# Tuning a minibinder against SsrA-binding protein

SsrA-binding protein is a bacterial protein that partners with tmRNA to rescue stalled ribosomes. The site in play here spans one face of a helix and the strands and loops beside it, mixing greasy side chains with polar and positively charged ones.

Target sequence: MGNKPGVIVANKRIQHNFKTFERLEAGIELRGWEVKAVRSRTFAFGDSYCRFYGRELYLVQMSVGPYAFAHTTDEELKRRRKLLVHKRELIRIASLISQQGLTVVPASLSFSEGGFVKVDLAVGKFLATKGSRETSERRRVEREIRGYVR

Starting binder, 63 residues: GEEEIRRKLEEYIEKYPEAFLDAYLAVPQEPPGRLLTIEEFRRVVEAVEEYERREKAAGRLPQ

Predicted complex (target, then binder):
Amino acid sequence: MGNKPGVIVANKRIQHNFKTFERLEAGIELRGWEVKAVRSRTFAFGDSYCRFYGRELYLVQMSVGPYAFAHTTDEELKRRRKLLVHKRELIRIASLISQQGLTVVPASLSFSEGGFVKVDLAVGKFLATKGSRETSERRRVEREIRGYVR
Amino acid sequence: GEEEIRRKLEEYIEKYPEAFLDAYLAVPQEPPGRLLTIEEFRRVVEAVEEYERREKAAGRLPQ
């Protein structure tokens, strides 16, 4: 799939082992130095995924920074970050999670024409492929997030 | 049982999407990564049913 102009980095850990049901673009609330870190590609997707805290969707487990002489702890690098999505999109995400047990993961980061960082979110499931360590960890996380529906 | 709750949930997501979102997000989701139980989903359905009854009684929804 061709990326829009301005894609910074695609999340390689989901490119071949994740079945996407829906994609949507979200803003992400970043501190000023975090924007600079993303622009210089000083970040890592890691085991990142999205979840609700209160009434907002957050991107968790993504590492941004450190940068540049700033004193940061591991918690600050992996702090949860609020995603900026329209309410209709939040409802859609909640319904997909509730009905189909899907997971929301970041597929890529990009810059908009206005200079804002955008996150391309993929809503879907990890594929049951043999031997994938990251798929196994995502499956464990999915069980913890979704719960026993049956 | 569960099939009935799932059908009602589907119906309410379509009919009352904001009421569904509010009801779903009102359920405590701590600790992080905790998955909601079947009983918690039942409570979501019940909350939307109460919303529907209240709005009909107030005349904001058709009977």

All structures and outcomes here come from computational prediction, and none is a lab measurement. Each trial makes substitutions in the binder and compares the result with the reference, the best design up to that point.

## Trial 1: P17E and L25F

Both positions lie in the binder's second helix, where P17 rests on target I91 and L25 on target F52 and R55. Predicted binding after these substitutions is reduced, and the variant has no reliable pose. A charge beside greasy I91 may be unwelcome, or phenylalanine may be too bulky at 25.

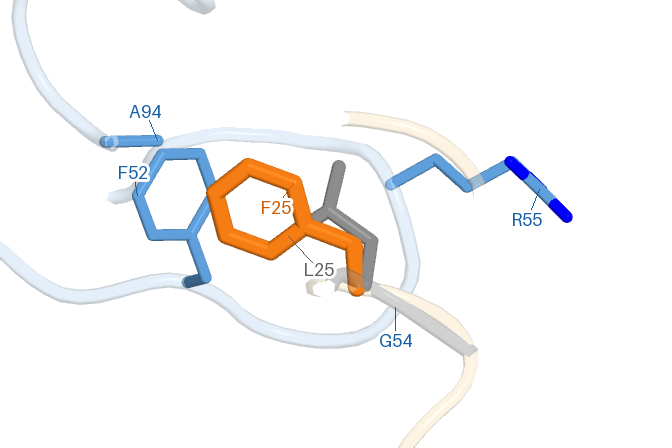
L25F laid onto the reference pose near target F52, G54 and R55, with the old side chain gray, the new one orange and target residues blue. In every panel, a dashed line is a polar contact in that particular model; the discussion ignores those that don't recur across predictions.

## Trial 2: D22E and F41E

Binder D22 forms a salt bridge with target R55, while F41, in the third helix, leans on target S98. The predicted verdict on binding is favorable, and this variant becomes the reference.

E22 keeps the bridge, and E41 only grazes S98. The aromatic ring at 41 seems dispensable, but the contacts do not explain the gain.

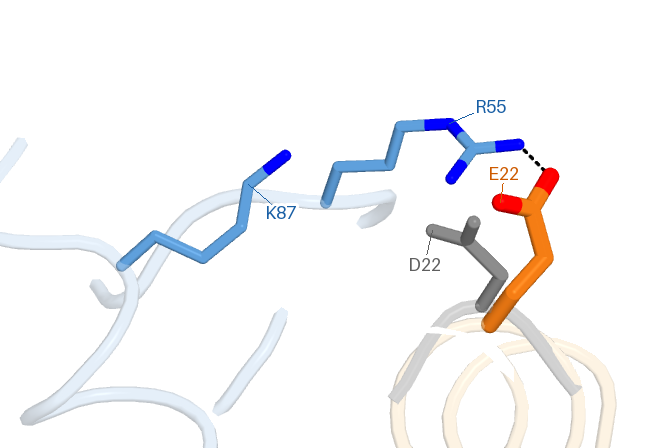
D22E beside target R55 and K87.

## Trial 3: Y24V and L25Y

Binder Y24 lies against target F52, A94 and S98, and L25 against target F52 and R55. Checked in silico, this pair looks like a major downgrade, with no dependable pose. Valine is short and a poor helix former, so it may underfill the space at 24, while tyrosine may crowd 25.

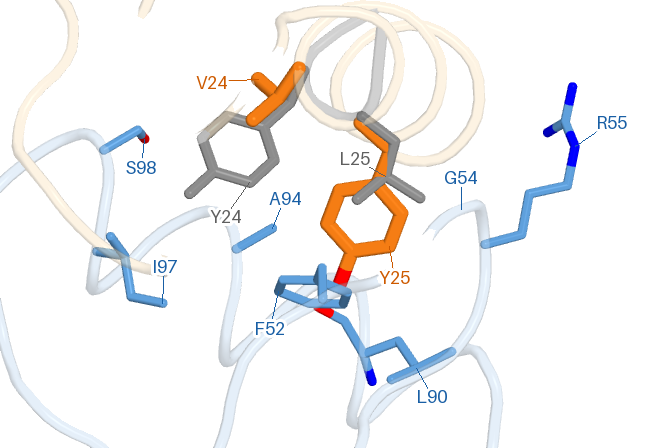
Y24V and L25Y laid onto the reference pose near target F52, R55, A94 and S98.

## Trial 4: F20A and E30Y

Binder F20 sits on target A94 and S95, and E30, in the loop after the second helix, pairs with target R51. The variant is predicted to bind far less avidly than the reference, and no convincing pose emerges. It gives up both a broad nonpolar surface and a charge pair, and either loss could matter.

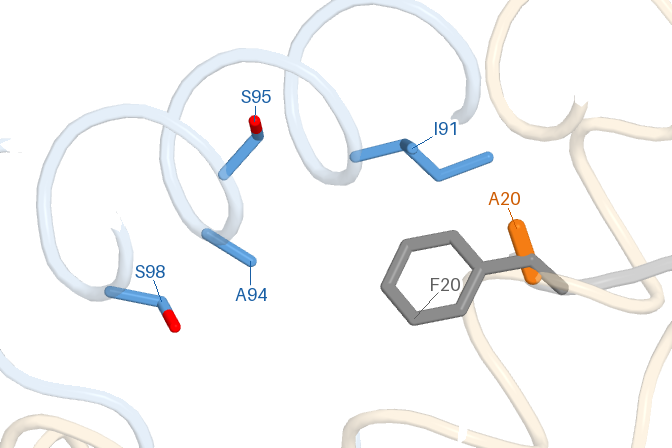
F20A beside target I91, A94, S95 and S98.

## Trial 5: F20N and E30R

These substitutions again replace the ring on target A94 and S95 and the acid paired with target R51. The computed binding outlook is strongly negative, and the pose is uncertain. Asparagine is probably too small and polar to stand in for the ring, and arginine could repel R51.

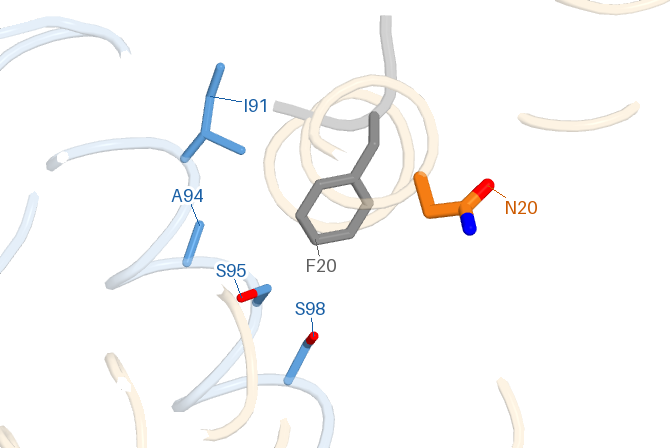
F20N laid onto the reference pose near target I91, A94, S95 and S98.

## Trial 6: Y24W and L25N

Binder Y24 and L25 share target F52, with Y24 also reaching target A94 and S98, and L25 target R55. Predicted binding drops sharply, leaving no trustworthy pose. Tryptophan may overfill position 24, and asparagine would be a poor partner for the F52 ring.

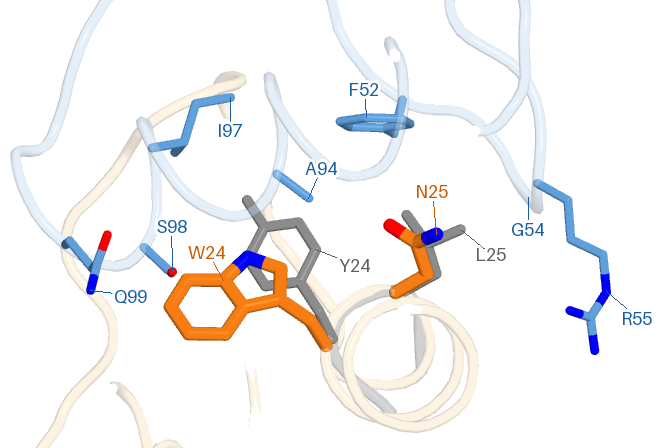
Y24W and L25N laid onto the reference pose near target F52, R55, A94 and S98.

## Trial 7: Y24M, L35A and E41I

Binder Y24 touches target F52, A94 and S98. Loop residue L35 lies across target Q99, Q100 and G101, and E41 skims target S98. The modelled verdict is favorable, and all three substitutions enter the reference.

M24 meets target A94, I97 and S98, A35 keeps Q100, and I41 remains marginal. Binder G33 and L36 gain backbone hydrogen bonds to target L102 and S98, respectively, and F20 reaches S98. Binder I13 loses its packing on target Q99, as does E18 on target K87. A smaller residue at 35 may let the loop settle closer, though no substitution is tested alone.

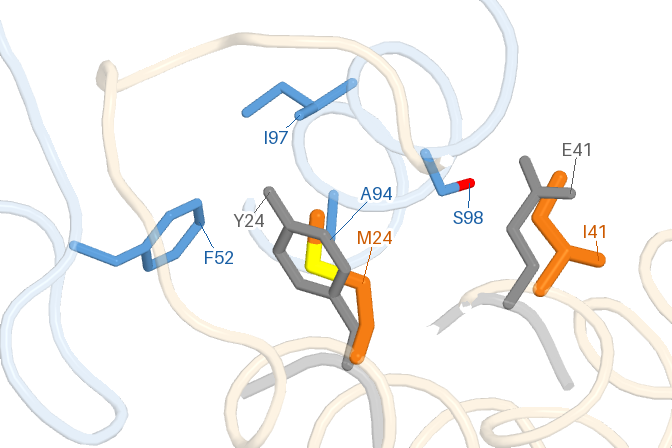
Y24M and E41I near target F52, A94, I97 and S98.

## Trial 8: F20L, L21A and M24L

These binder residues line the target helix: F20 on A94, S95 and S98, L21 on I91, and M24 on A94, I97 and S98. In silico, the set looks like a steep downgrade, with no settled pose. All three replacements are nonpolar, which suggests that this patch needs size and shape as well as greasiness.

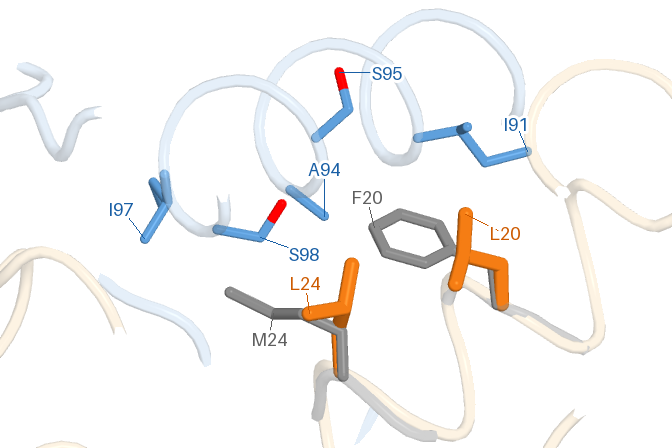
F20L and M24L laid onto the reference pose near target I91, A94, S95, I97 and S98.

## Trial 9: I13V and A35F

Binder I13, in the first helix, touches target S95, and A35 touches target Q100. The variant is expected to bind much less avidly, and it cannot be placed with confidence. A ring at 35 might push the loop off its backbone hydrogen bonds, or valine may fall short of S95.

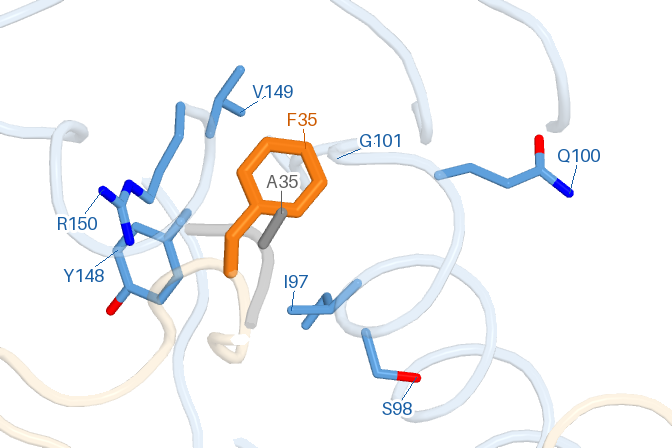
A35F near target I97, S98, Q100 and G101.

## Trial 10: E10Q and P17V

Binder E10, in the first helix, brushes target Q99, and P17 rests on target I91. The predicted binding outlook is neutral, so the reference stays.

Q10 hydrogen bonds to target S95 and Q99, and V17 keeps I91. Binder R6 and L9 pick up Q99, and E18 touches target R55. However, binder F20 loses S95 and S98, and L21 loses I91. Gains at the rim plausibly cancel against looser packing in the middle.

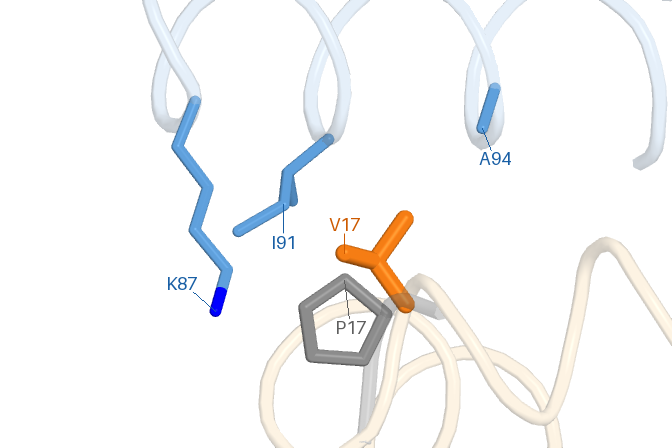
P17V near target K87, I91 and A94, with the old binder laid onto the new pose.

## Trial 11: I13L and E18G

Binder I13 touches target S95, and E18, in the second helix, forms a salt bridge with target K87. Computed binding is greatly reduced, and no reliable pose appears. Glycine removes the charge and tends to loosen helices, a likely cost, though leucine's different branching may contribute.

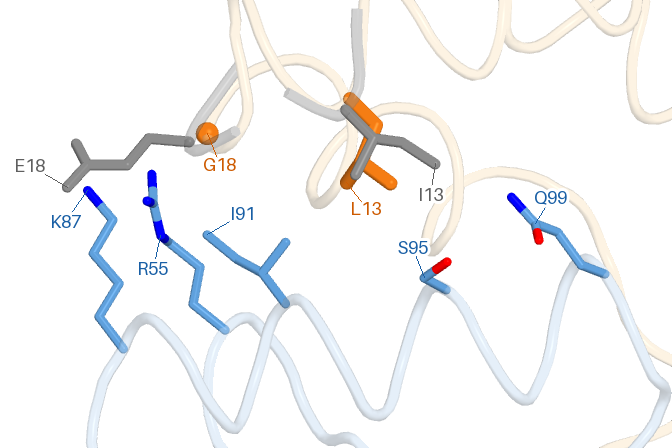
I13L and E18G near target K87, I91, S95 and Q99.

## Trial 12: G33T and R34N

In the binder's loop, G33 makes a backbone hydrogen bond with target L102, and R34 lightly touches target I97 and G101. The predicted verdict is strongly unfavorable.

The binder shifts. T33 holds no lasting contact, and N34 only skims target Y49, C50, R51 and I97. Binder E30 and P32 both lose R51, and M24 loses target S98. The loop may need a backbone shape that glycine adopts easily and threonine resists.

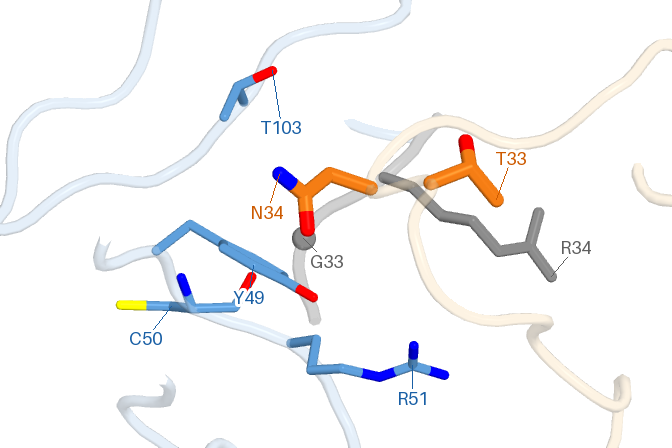
G33T and R34N near target Y49, C50 and R51, with the old binder laid onto the new pose.

## Trial 13: L25M, E30I and R34Y

Binder L25 lies on target F52 and R55, E30 pairs with target R51, and R34 grazes target I97 and G101. Checked computationally, this looks like a large downgrade.

The pose moves. M25 keeps its partners and adds target G54, but I30 finds no stable contact and Y34 just brushes target E137 and R138. Binder A35 loses target Q100, and L36 its hydrogen bond to target S98. The changes at 30 and 34 may have unmoored the loop.

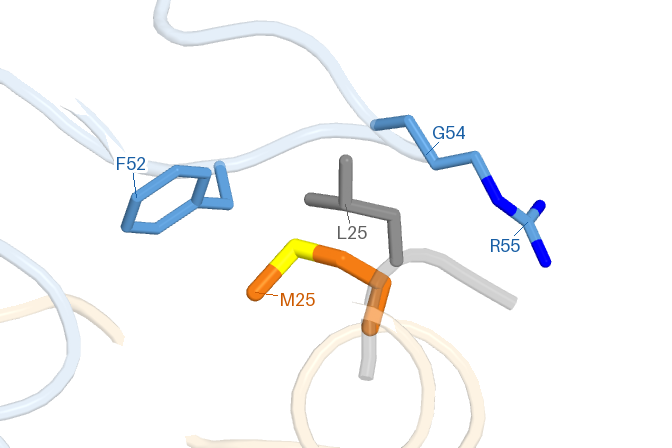
L25M beside target F52, G54 and R55.

## Trial 14: F20A, E30T and R34F

Binder F20 covers target A94, S95 and S98, E30 pairs with target R51, and R34 sits lightly by target I97 and G101. The variant is predicted to bind far less avidly than the reference.

In the shifted pose, neither A20 nor T30 keeps a steady contact, and F34 makes only glancing ones. Binder I13 and P17 also lose the target helix, though L9 and E10 engage target Q99. Removing the ring and the acid together probably lets the binder slide.

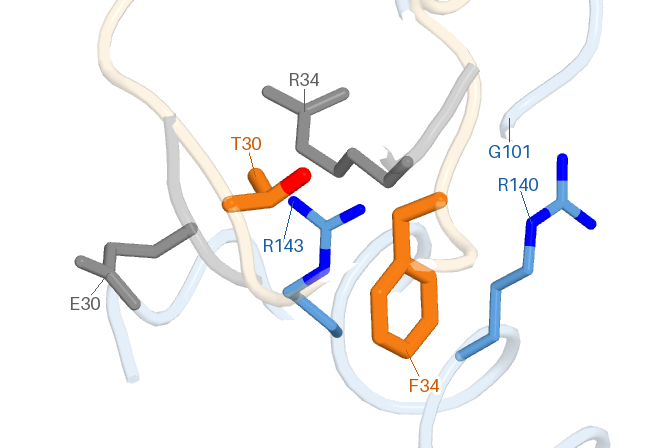
E30T and R34F near target G101, R140 and R143, with the old binder laid onto the new pose.

## Trial 15: E22D and M24F

Binder E22 lies against target R55 in a salt bridge, and M24 touches target A94, I97 and S98. The modelled binding outlook is positive, and the variant becomes the reference.

D22, the original residue, keeps the bridge. F24 holds A94 and I97 and trades S98 for target F52. Its ring plausibly links the nonpolar surfaces of the target's strand and helix, although the accompanying change at 22 prevents firm credit.

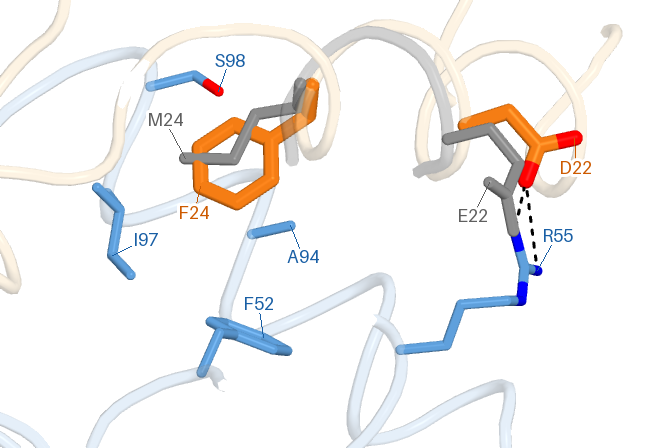
E22D and M24F near target F52, R55, A94 and I97.

## Trial 16: F20W and Q29D

Binder F20 now spans target I91, A94, S95 and S98, while loop residue Q29 skims target R51 and F52. Predicted binding after these substitutions is much reduced.

W20 keeps all but S98, and new salt bridges join D29 to R51 and binder E18 to target R55. Yet binder L21 loses I91, and F24 swaps F52 for S98. The larger ring may disturb its neighbors more than the charge pairs can repay.

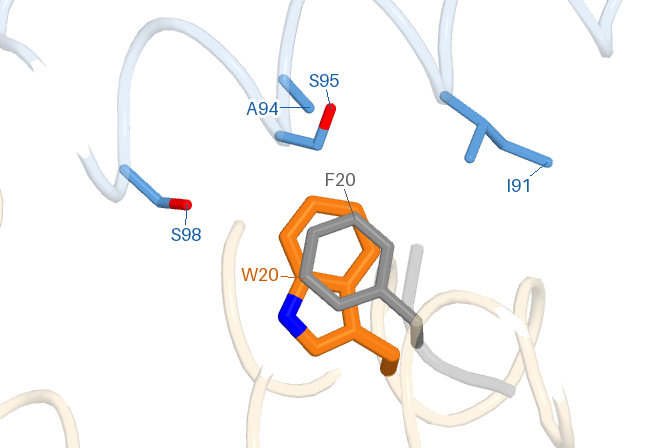
F20W beside target I91, A94, S95 and S98.

## Trial 17: I13V, F20D and A35D

Binder I13 touches target S95, F20 covers the target helix from I91 to S98, and A35 meets target Q100. The computed verdict is strongly unfavorable, with no credible pose. Burying aspartate against I91 and A94 is probably costly, though the other substitutions may share the blame.

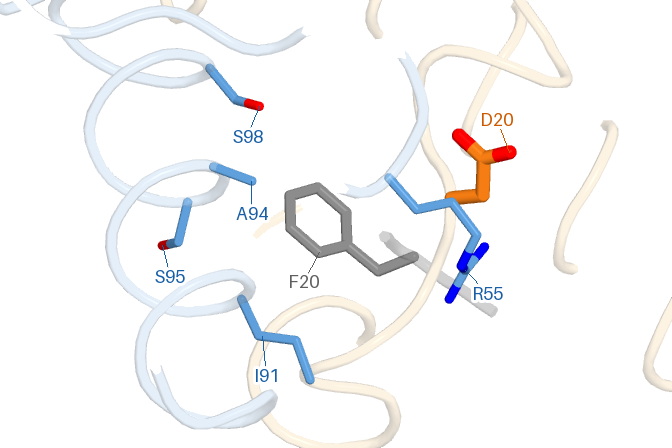
F20D laid onto the reference pose near target I91, A94, S95 and S98.

## What this target wants

The best design comes from trial 15. It differs from the start by Y24F, L35A and F41I, and is predicted to bind far better, with a confidently modelled interface.

Final binder: GEEEIRRKLEEYIEKYPEAFLDAFLAVPQEPPGRALTIEEIRRVVEAVEEYERREKAAGRLPQ

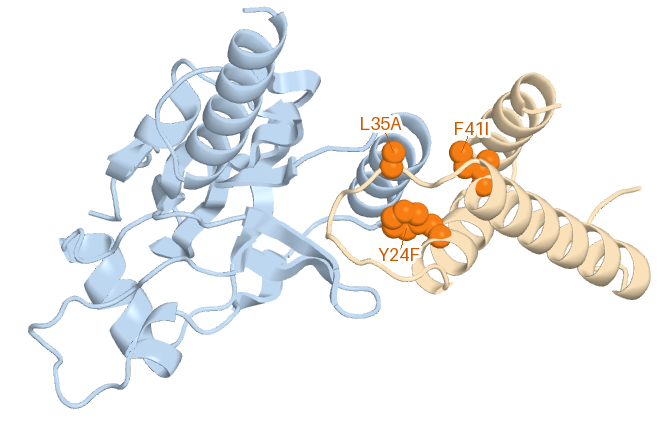
The final complex, with the target pale blue, the binder pale orange and side chains that differ from the start as orange spheres.

The predictions favor a nonpolar face on the binder's second helix. Phenylalanine at 20 covers target I91 through S98, phenylalanine at 24 spans target F52, A94 and I97, and leucines at 21 and 25 meet target I91 and F52. I13 and P17 extend the patch along the target helix.

Around that core, they favor acids at binder positions 18, 22 and 30, facing target K87, R55 and R51. Either aspartate or glutamate serves at 22. In the loop, P32 rests on target Y49 and R51, while glycine at 33 and alanine at 35 go with a close backbone fit to target L102 and S98. Position 41 appears tolerant.

Substitutions always came in groups, so the warnings are inferences. Every variant that replaces F20, L25 or E30 fares worse in the predictions, as do those with a bulky or charged replacement for A35. Avoid those changes, and avoid trading central packing for extra polar contacts at the rim.